# Tuning an antibody Fv against a PIN-family toxin

The target is a putative PIN-family toxin from a toxin-antitoxin system, possibly a single domain of that protein.

Target sequence: MKVTVDTNFLISATQWDYSVAHKLLKKFILSDAKIFITQDILDETAEVLERDFEYSKNEAKNIIEKILLFAKLIEPKQKVEIIKDDPDDNKVIECAIEPSSHYIVTYDGHLLKLKEYKGIKIMKPEGILRSFSH

Starting antibody Fv: VH: QVQLQETGGGLVQPGGSMKISCVTSGFTFSIYYMSWVRQSPGKGLEWVAEIRTKSNGYTTYYAPSVKGRFTVSRDDSQNMVYLQMNNLRAEDTGIYYCAQLQPLLKYFEYWGQGTTVTVSS VL: DIVLTQTPLTLPVSPGQRATISCRASQSLIDDGVNELNWYQQKPGQPPKLLVHAASRLASGVPARFSGSGSGTDFTLTIHPVEPEDFATYYCQQSYDETRTFGGGTKLEIK

The predicted pose of the binder on its target:
Amino acid sequence: MKVTVDTNFLISATQWDYSVAHKLLKKFILSDAKIFITQDILDETAEVLERDFEYSKNEAKNIIEKILLFAKLIEPKQKVEIIKDDPDDNKVIECAIEPSSHYIVTYDGHLLKLKEYKGIKIMKPEGILRSFSH
Amino acid sequence: QVQLQETGGGLVQPGGSMKISCVTSGFTFSIYYMSWVRQSPGKGLEWVAEIRTKSNGYTTYYAPSVKGRFTVSRDDSQNMVYLQMNNLRAEDTGIYYCAQLQPLLKYFEYWGQGTTVTVSS
Amino acid sequence: DIVLTQTPLTLPVSPGQRATISCRASQSLIDDGVNELNWYQQKPGQPPKLLVHAASRLASGVPARFSGSGSGTDFTLTIHPVEPEDFATYYCQQSYDETRTFGGGTKLEIK
Repeated sequence: MKVTVDTNFLISATQWDYSVAHKLLKKFILSDAKIFITQDILDETAEVLERDFEYSKNEAKNIIEKILLFAKLIEPKQKVEIIKDDPDDNKVIECAIEPSSHYIVTYDGHLLKLKEYKGIKIMKPEGILRSFSH
Repeated sequence: QVQLQETGGGLVQPGGSMKISCVTSGFTFSIYYMSWVRQSPGKGLEWVAEIRTKSNGYTTYYAPSVKGRFTVSRDDSQNMVYLQMNNLRAEDTGIYYCAQLQPLLKYFEYWGQGTTVTVSS
Repeated sequence: DIVLTQTPLTLPVSPGQRATISCRASQSLIDDGVNELNWYQQKPGQPPKLLVHAASRLASGVPARFSGSGSGTDFTLTIHPVEPEDFATYYCQQSYDETRTFGGGTKLEIK
């Protein structure tokens, strides 16, 4: 399974052990899922960790290095302008297109309204977690 | 290189108090859960206490055998975890390990060499 | 409280043979489809070393002769073939709840 994740997923999964994102990340790792991210997603994650969690720059860097143990960094070649209200959301779609991800896992309302883009399903962490209940 | 080193063990009389410490290096201490696990010849390994991360509210958990007597704490700026042990009993005698708990997969990845606590009259 | 019962307490085995160690939990250890059981090896004078997590996933650097299996309440650690360096005490440990309970241990000995 190939999945693309956004900043909010990474923050929730790494910082809160009670979150659905945390539980889902565990299942991704234990099922050897391919998790894809971009440098822009990592940079935003580091900024949030420093700003909102009061991590030092060195602590945030080390958290990013731990993320890179389970996620693959890609550089998208194509630009997308599907979402006008929040241009940063298009970067998540670009991340998913490049490796042909099966899913985008997000809480973002603009992304979720699309439901699907070019065969890539867009779902909340809860939706994906239920699929492991088969 | 990951290192965990416990200090502060020794001989103490029943009903006494002791504080043991663990200094860590070679990993980002602030993002790992830390536990104390003890070992005695008669009981093997026994989990004692755990302290979680700042983002999880520094929540603590205790084995029933030590709850109310032991307090685990941490100092993320010094990469230190502590165990304050009060009202010590003979059955608290053992080697005390500090161990790094992987917060996602919930296993003990790195362990110290242990410090010995002997509770004897 | 979750109780883990290991059998046997002592397992005599010759190098080259198969060793099978059992761990039984007092309740199911499945949390959201994951078996929250780990296995550790401990040699005298050393701290424990992780062998297996999530019941069946080998830790990094652990030889393929080690394997974990089982689900729910019944778990097994298998060593095949047993090598001279494998004589040690083996512990199961649950992470289903916050208490991280260990089993009583199984000492693998030269027969």

Residues are numbered sequentially along each chain. Every structure and outcome here is a model's prediction, plausible but untested by experiment.

The starting design centres CDR-H3 on a target helix, where heavy-chain Leu104 and Leu105 lie against target His22, Leu25, Lys26 and Leu30. The light chain flanks this patch, forming salt bridges to target Lys23, Lys26 and Asp32. CDR-H1 follows the helix bearing target Glu59, Asn62, Ile63 and Lys66, while CDR-H2 reaches target Gln15, Asp17, Phe53 and Glu54. Each design is compared with its parent, the best design up to that point.

## 1. Heavy-chain Ser55Pro + light-chain Thr99Ile

In the model, this pair appears to boost binding. Pro55 gives up the serine's hydrogen bonds to target Gln15 but still rests against Gln15 and Phe53, and heavy-chain Asn56 picks up a hydrogen bond to the Gln15 backbone. Proline may steady CDR-H2 in a useful shape. Light-chain position 99 makes no lasting contact in either form, though an indirect effect is possible. This design becomes the parent.

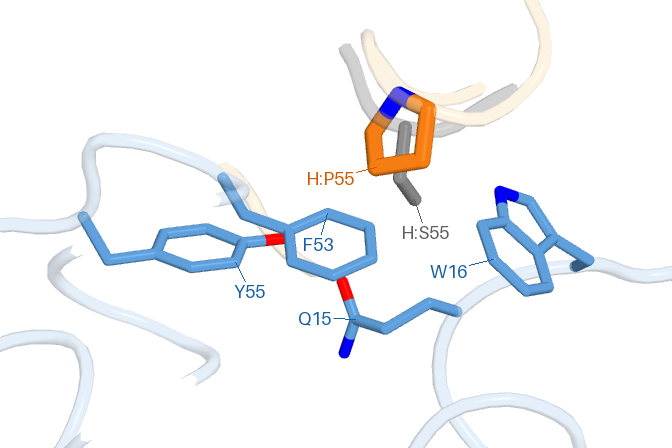
Heavy-chain Ser55Pro near target Gln15, Trp16, Phe53 and Tyr55, with the old side chain gray, the new one orange and target residues blue. In every panel, a dashed line is a polar contact in that particular model; the discussion ignores those that don't recur across predictions.

## 2. Heavy-chain Asn56Leu + light-chain Gly33Leu

Predicted affinity comes out behind the parent's. Leu56 touches target Trp16 and Tyr18 but cannot reproduce the asparagine's hydrogen bonds to the backbone of target Gln15 and Asp17. Light-chain Leu33 reaches target Phe132 and Ser133, where glycine only grazed target Lys27. The new packing may not repay the lost polar bonds or glycine's flexibility. The parent stays.

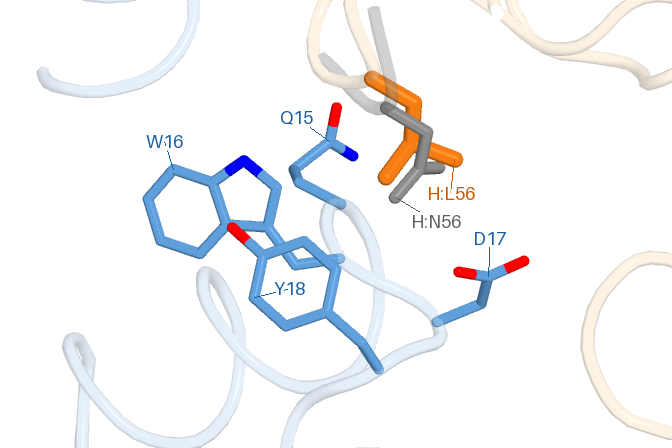
Heavy-chain Asn56Leu beside target Gln15, Trp16, Asp17 and Tyr18.

## 3. Heavy-chain Leu104Ser + light-chain Val34Trp

This sequence is predicted to bind far more loosely and is dropped. The model cannot place it reliably, so only the old contacts guide us. Serine probably leaves a gap where leucine met target His22, Leu25 and Lys26, and tryptophan may be too large for valine's place against target Leu30.

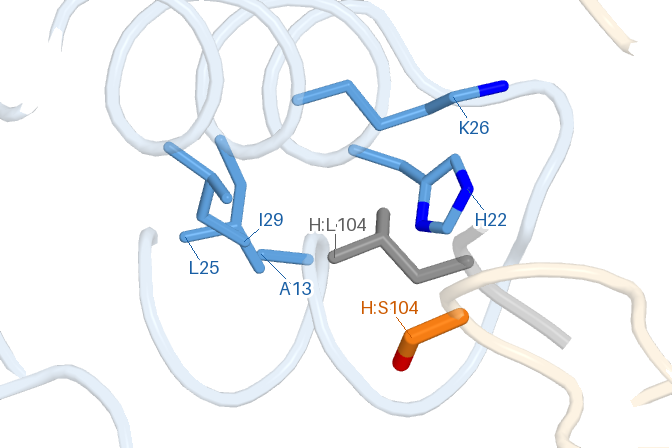
Heavy-chain Leu104Ser with target Ala13, His22, Leu25, Lys26 and Ile29.

## 4. Heavy-chain Pro103Leu + Leu104Arg

These substitutions strongly disfavor predicted binding, again leaving no trustworthy pose. Pro103 only brushes target His22, though it may shape the loop. Arginine at 104 would bring a positive charge against target Leu25 and Lys26, plausibly a poor match for both. The parent is unchanged.

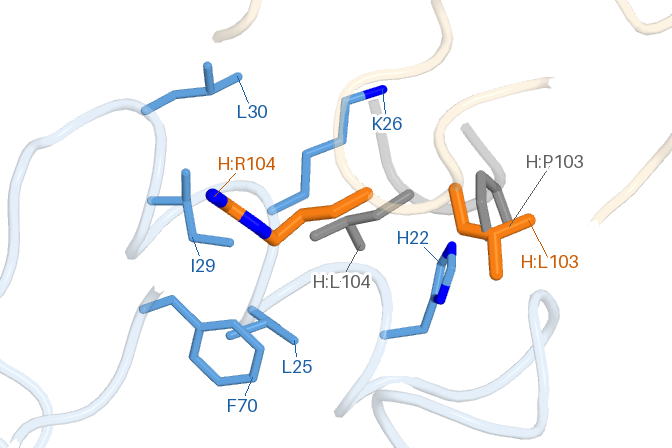
Heavy-chain Pro103Leu + Leu104Arg laid onto the parent's pose, near target His22, Leu25, Lys26, Ile29, Leu30 and Phe70.

## 5. Heavy-chain Ser30Phe + Asn56Tyr

By the model's account, this pair compromises binding. Phe30 trades a hydrogen bond to target Glu59 for broad packing, while heavy-chain Thr28 and Tyr32 lose their hydrogen bonds to target Asn62 and Lys66. The ring may be displacing CDR-H1. Tyr56 bonds to target Asp17 and touches Trp16 and Tyr18, but releases the Gln15 backbone. Neither substitution is kept.

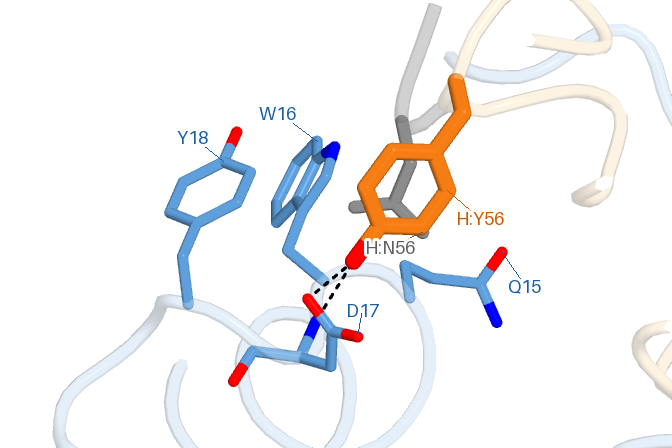
Heavy-chain Asn56Tyr among target Gln15, Trp16, Asp17 and Tyr18.

## 6. Heavy-chain Tyr33Arg + Asn56Tyr

Computed affinity falls far behind, and the parent stands. Tyr56 here preserves the asparagine's backbone hydrogen bonds. Arg33 replaces the tyrosine's hydrogen bond and packing at target Asp17 with a salt bridge. That looks attractive, but heavy-chain Arg52 already pairs with Asp17, so the extra charge may add little while the ring's support is lost.

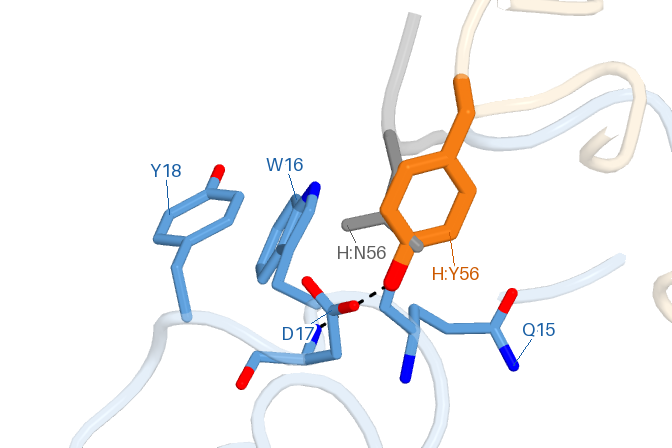
Heavy-chain Asn56Tyr with target Gln15, Trp16, Asp17 and Tyr18.

## 7. Heavy-chain Pro103Val + Leu104Ile

This design is expected to bind more loosely and is set aside. Val103, like proline, hardly meets target His22. Ile104 retains the leucine's partners and adds target Ile29, which heavy-chain Leu105 now touches too. The contacts do not explain the decline.

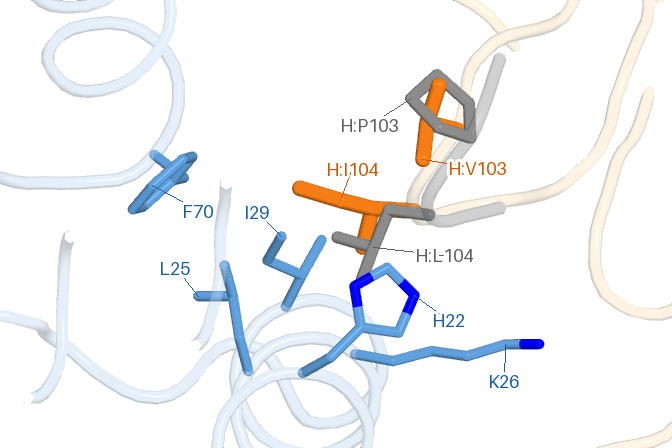
Heavy-chain Pro103Val + Leu104Ile near target His22, Leu25, Lys26, Ile29 and Phe70.

## 8. Heavy-chain Leu104Ile + light-chain Arg57Lys

The combination disfavors binding in the model. Ile104 again reaches target Ile29, this time losing Leu25. Light-chain Lys57 keeps the arginine's contacts with target Leu30 but not its salt bridge to target Asp32. The shorter lysine may be unable to serve both sites, so conserving charge need not conserve an interaction. The parent remains.

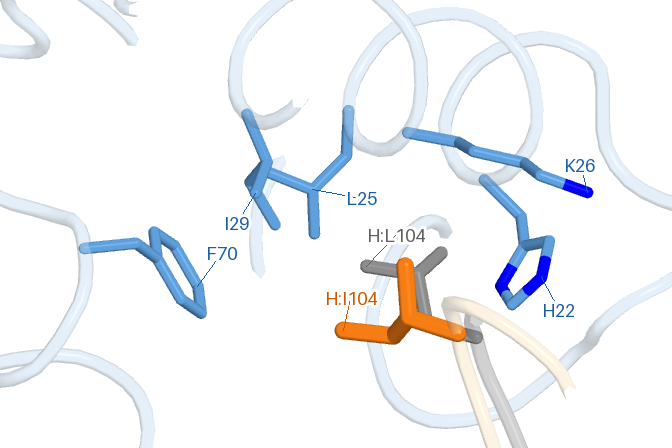
Heavy-chain Leu104Ile beside target His22, Leu25, Lys26, Ile29 and Phe70.

## 9. Heavy-chain Ser30His + light-chain Gly33Glu

These substitutions appear to weaken predicted binding and are discarded. His30 lies against target Tyr55, Glu59 and Ile63 without the serine's hydrogen bond. As with Phe30, heavy-chain Thr28 loses its bond to target Asn62, again suggesting crowding. Light-chain Glu33 reaches target Ser133 and His134, at a chain end that may be too mobile to offer much.

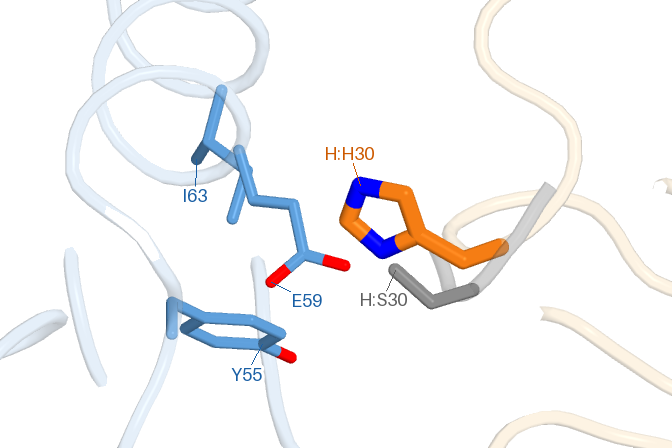
Heavy-chain Ser30His with target Tyr55, Glu59 and Ile63.

## 10. Heavy-chain Leu104Ile + Leu105Phe

Modelled affinity comes out ahead, making this the new parent. Leu105 touched only target Leu30, whereas Phe105 spans Lys26, Ile29 and Leu30. Ile104 settles against target Leu25, Ile29 and Phe70, with a backbone hydrogen bond to His22. Heavy-chain Asn56 loses its backbone partners, evidently at a tolerable cost. Since Ile104 featured in two weaker designs, the gain may come from Phe105 or from the pair filling this hydrophobic patch together.

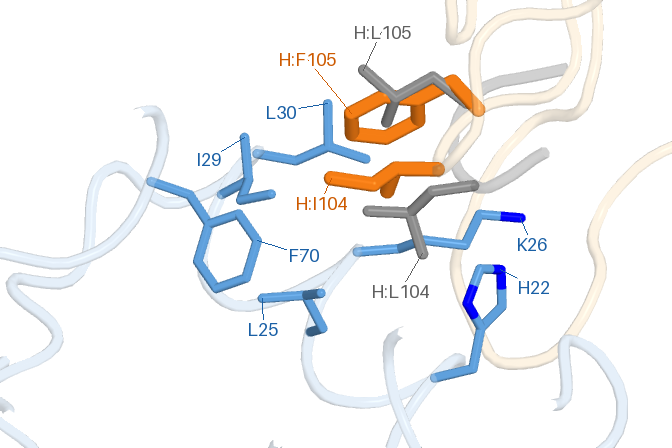
Heavy-chain Leu104Ile + Leu105Phe against target His22, Leu25, Lys26, Ile29, Leu30 and Phe70.

## 11. Heavy-chain Ser30Tyr + light-chain Gly33Arg

This sequence is predicted to bind much more loosely. Tyr30 hydrogen-bonds to target Asn62 and the Glu59 backbone, but heavy-chain Thr28 and Ile31 both lose their packing on Glu59. Light-chain Arg33 extends to target Phe132 and His134. Every enlargement at these two positions has accompanied a decline, although none is tested alone. The parent holds.

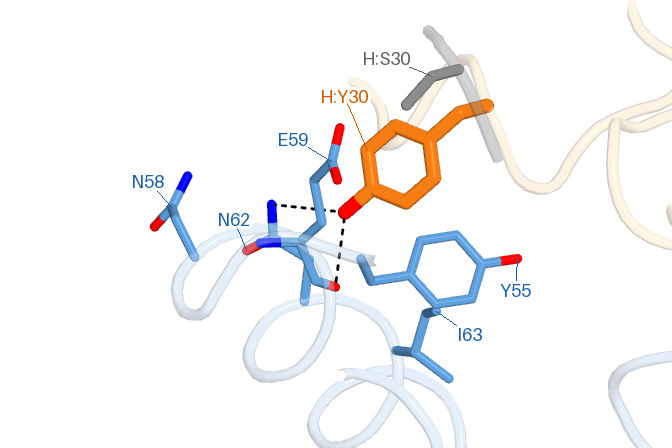
Heavy-chain Ser30Tyr near target Tyr55, Asn58, Glu59, Asn62 and Ile63.

## 12. Heavy-chain Lys54Arg + light-chain Asp32Tyr

The pair favors predicted binding and is carried forward. Lys54 barely reaches target Glu54 in the parent, while Arg54 hydrogen-bonds to the backbone of target Phe53 and Glu54, a task suited to its several donor groups. Light-chain Tyr32 gives up the aspartate's salt bridge to target Lys23 and backbone bond to Lys27, packing instead against Lys23 and Leu129. Light-chain Asp31 pairs with Lys23 in this design, perhaps softening that loss. Either substitution could account for the gain.

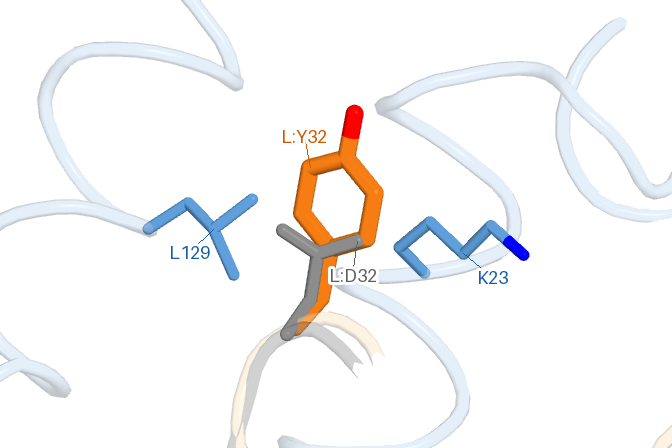
Light-chain Asp32Tyr beside target Lys23 and Leu129.

## 13. Heavy-chain Pro103Leu + light-chain Glu98Val

In the model, these substitutions appear neutral, so the parent stays. Leu103 gains contact with target Lys66, perhaps offset by heavy-chain Tyr33 losing its bond to target Asp17 and Ile104 leaving target Ile29. Light-chain position 98 remains without a steady partner. Tolerance of Leu103 here points to Arg104 as the likelier problem in design 4, though the parents differ.

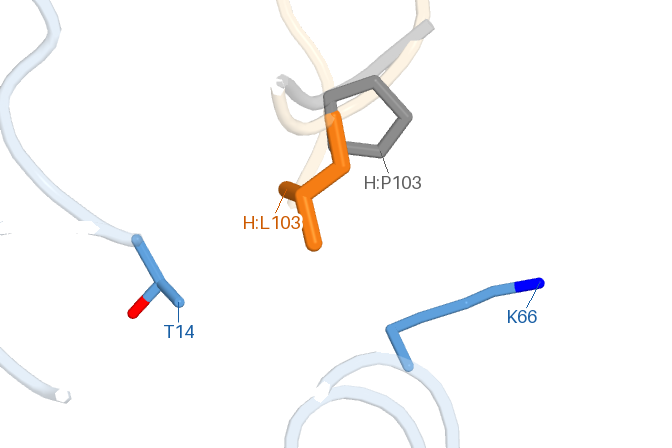
Heavy-chain Pro103Leu with target Thr14 and Lys66.

## 14. Heavy-chain Thr28Ser + Arg52Gln

Predicted affinity comes out about even, and the parent is retained. Ser28 still touches target Asn62 but loses the threonine's hydrogen bond to it and its contact with Glu59. Gln52 gives up the salt bridge to target Asp17. That bridge may be dispensable because heavy-chain Tyr33 and Lys106 also engage Asp17 in the parent.

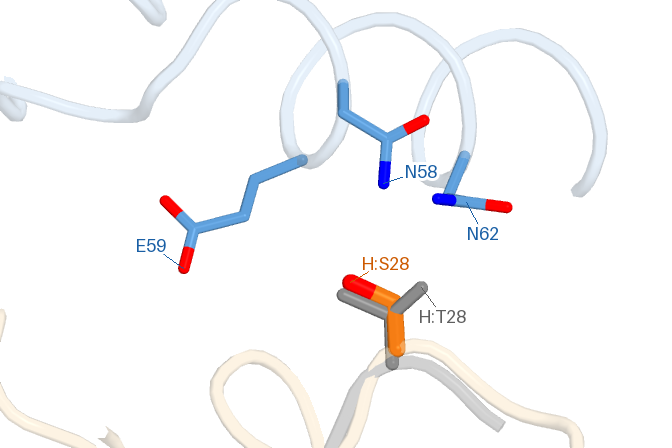
Heavy-chain Thr28Ser near target Asn58, Glu59 and Asn62.

## 15. Heavy-chain Phe105Val + light-chain Glu36Leu

This design is expected to bind far more loosely and is dropped. Val105 keeps only target Leu30, uncovering Lys26 and Ile29. Light-chain Leu36 cannot replace the glutamate's salt bridge to Lys26. That target lysine thus loses both cover for its hydrocarbon stem and a partner for its charge, a plausible reason for so large a drop.

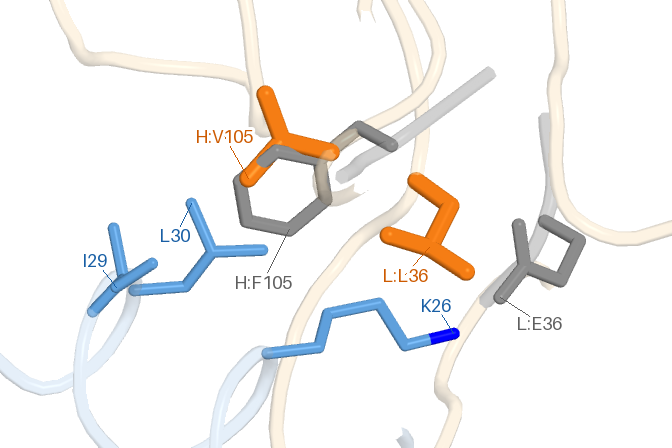
Heavy-chain Phe105Val + light-chain Glu36Leu with target Lys26, Ile29 and Leu30.

## 16. Heavy-chain Ile31Lys + Tyr32Trp

These substitutions strongly disfavor modelled binding, leaving the parent in place. Lys31 gains a salt bridge to target Glu59 but abandons the isoleucine's packing against target Tyr55, Asn62 and Ile63. Trp32 only grazes target Lys66, which the tyrosine both leaned on and hydrogen-bonded. Heavy-chain Ile104 also slips from target Ile29 and Phe70, suggesting that the disturbance spreads to CDR-H3.

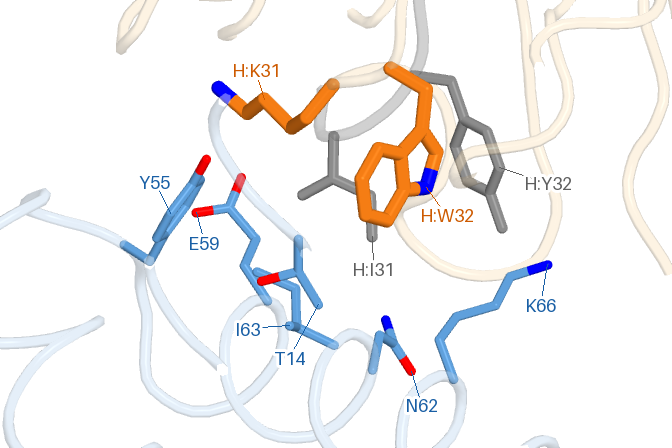
Heavy-chain Ile31Lys + Tyr32Trp among target Thr14, Tyr55, Glu59, Asn62, Ile63 and Lys66.

## What this target wants from a binder

The best overall is design 12, with a confidently modelled interface and far better predicted binding than the start. It carries heavy-chain Lys54Arg + Ser55Pro + Leu104Ile + Leu105Phe and light-chain Asp32Tyr + Thr99Ile.

Final antibody Fv: VH: QVQLQETGGGLVQPGGSMKISCVTSGFTFSIYYMSWVRQSPGKGLEWVAEIRTRPNGYTTYYAPSVKGRFTVSRDDSQNMVYLQMNNLRAEDTGIYYCAQLQPIFKYFEYWGQGTTVTVSS VL: DIVLTQTPLTLPVSPGQRATISCRASQSLIDYGVNELNWYQQKPGQPPKLLVHAASRLASGVPARFSGSGSGTDFTLTIHPVEPEDFATYYCQQSYDEIRTFGGGTKLEIK

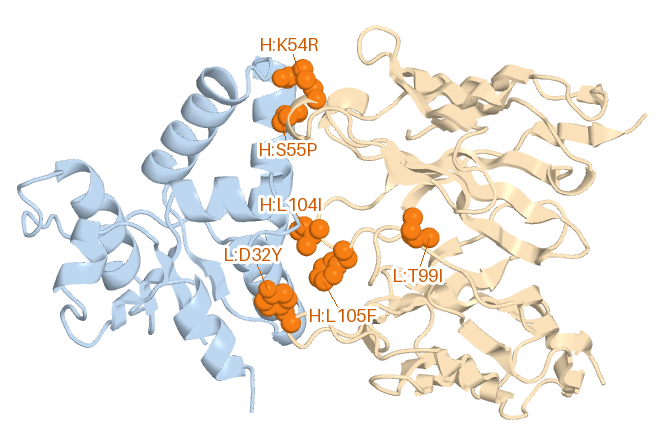
The whole final complex, with the target pale blue, the binder pale orange and side chains that differ from the start as orange spheres.

Because substitutions come in pairs, single-position preferences remain inferences. The predictions favor a hydrophobic centre, with heavy-chain Ile104 and aromatic Phe105 together covering target Leu25, Ile29, Leu30 and Phe70. Around it, they favor light-chain Glu36 opposite target Lys26, Arg57 reaching target Asp32, compact Val34 on target Leu30, and Tyr32 against target Lys23 and Leu129.

In CDR-H1, they favor a small polar heavy-chain Ser30 at target Glu59, hydrophobic Ile31 against target Tyr55 and Ile63, and tyrosines at 32 and 33 for target Lys66 and Asp17. In CDR-H2, they favor heavy-chain Arg54 and Pro55 beside target Phe53, with Asn56 retained. Heavy-chain positions 28, 52 and 103 look more forgiving.

The predictions argue against serine or arginine at heavy-chain 104, a small side chain at 105, rings at heavy-chain 30, and enlarging light-chain Gly33 or Val34. They also discourage trading well-fitted packing at heavy-chain 31 or 33 for a new salt bridge.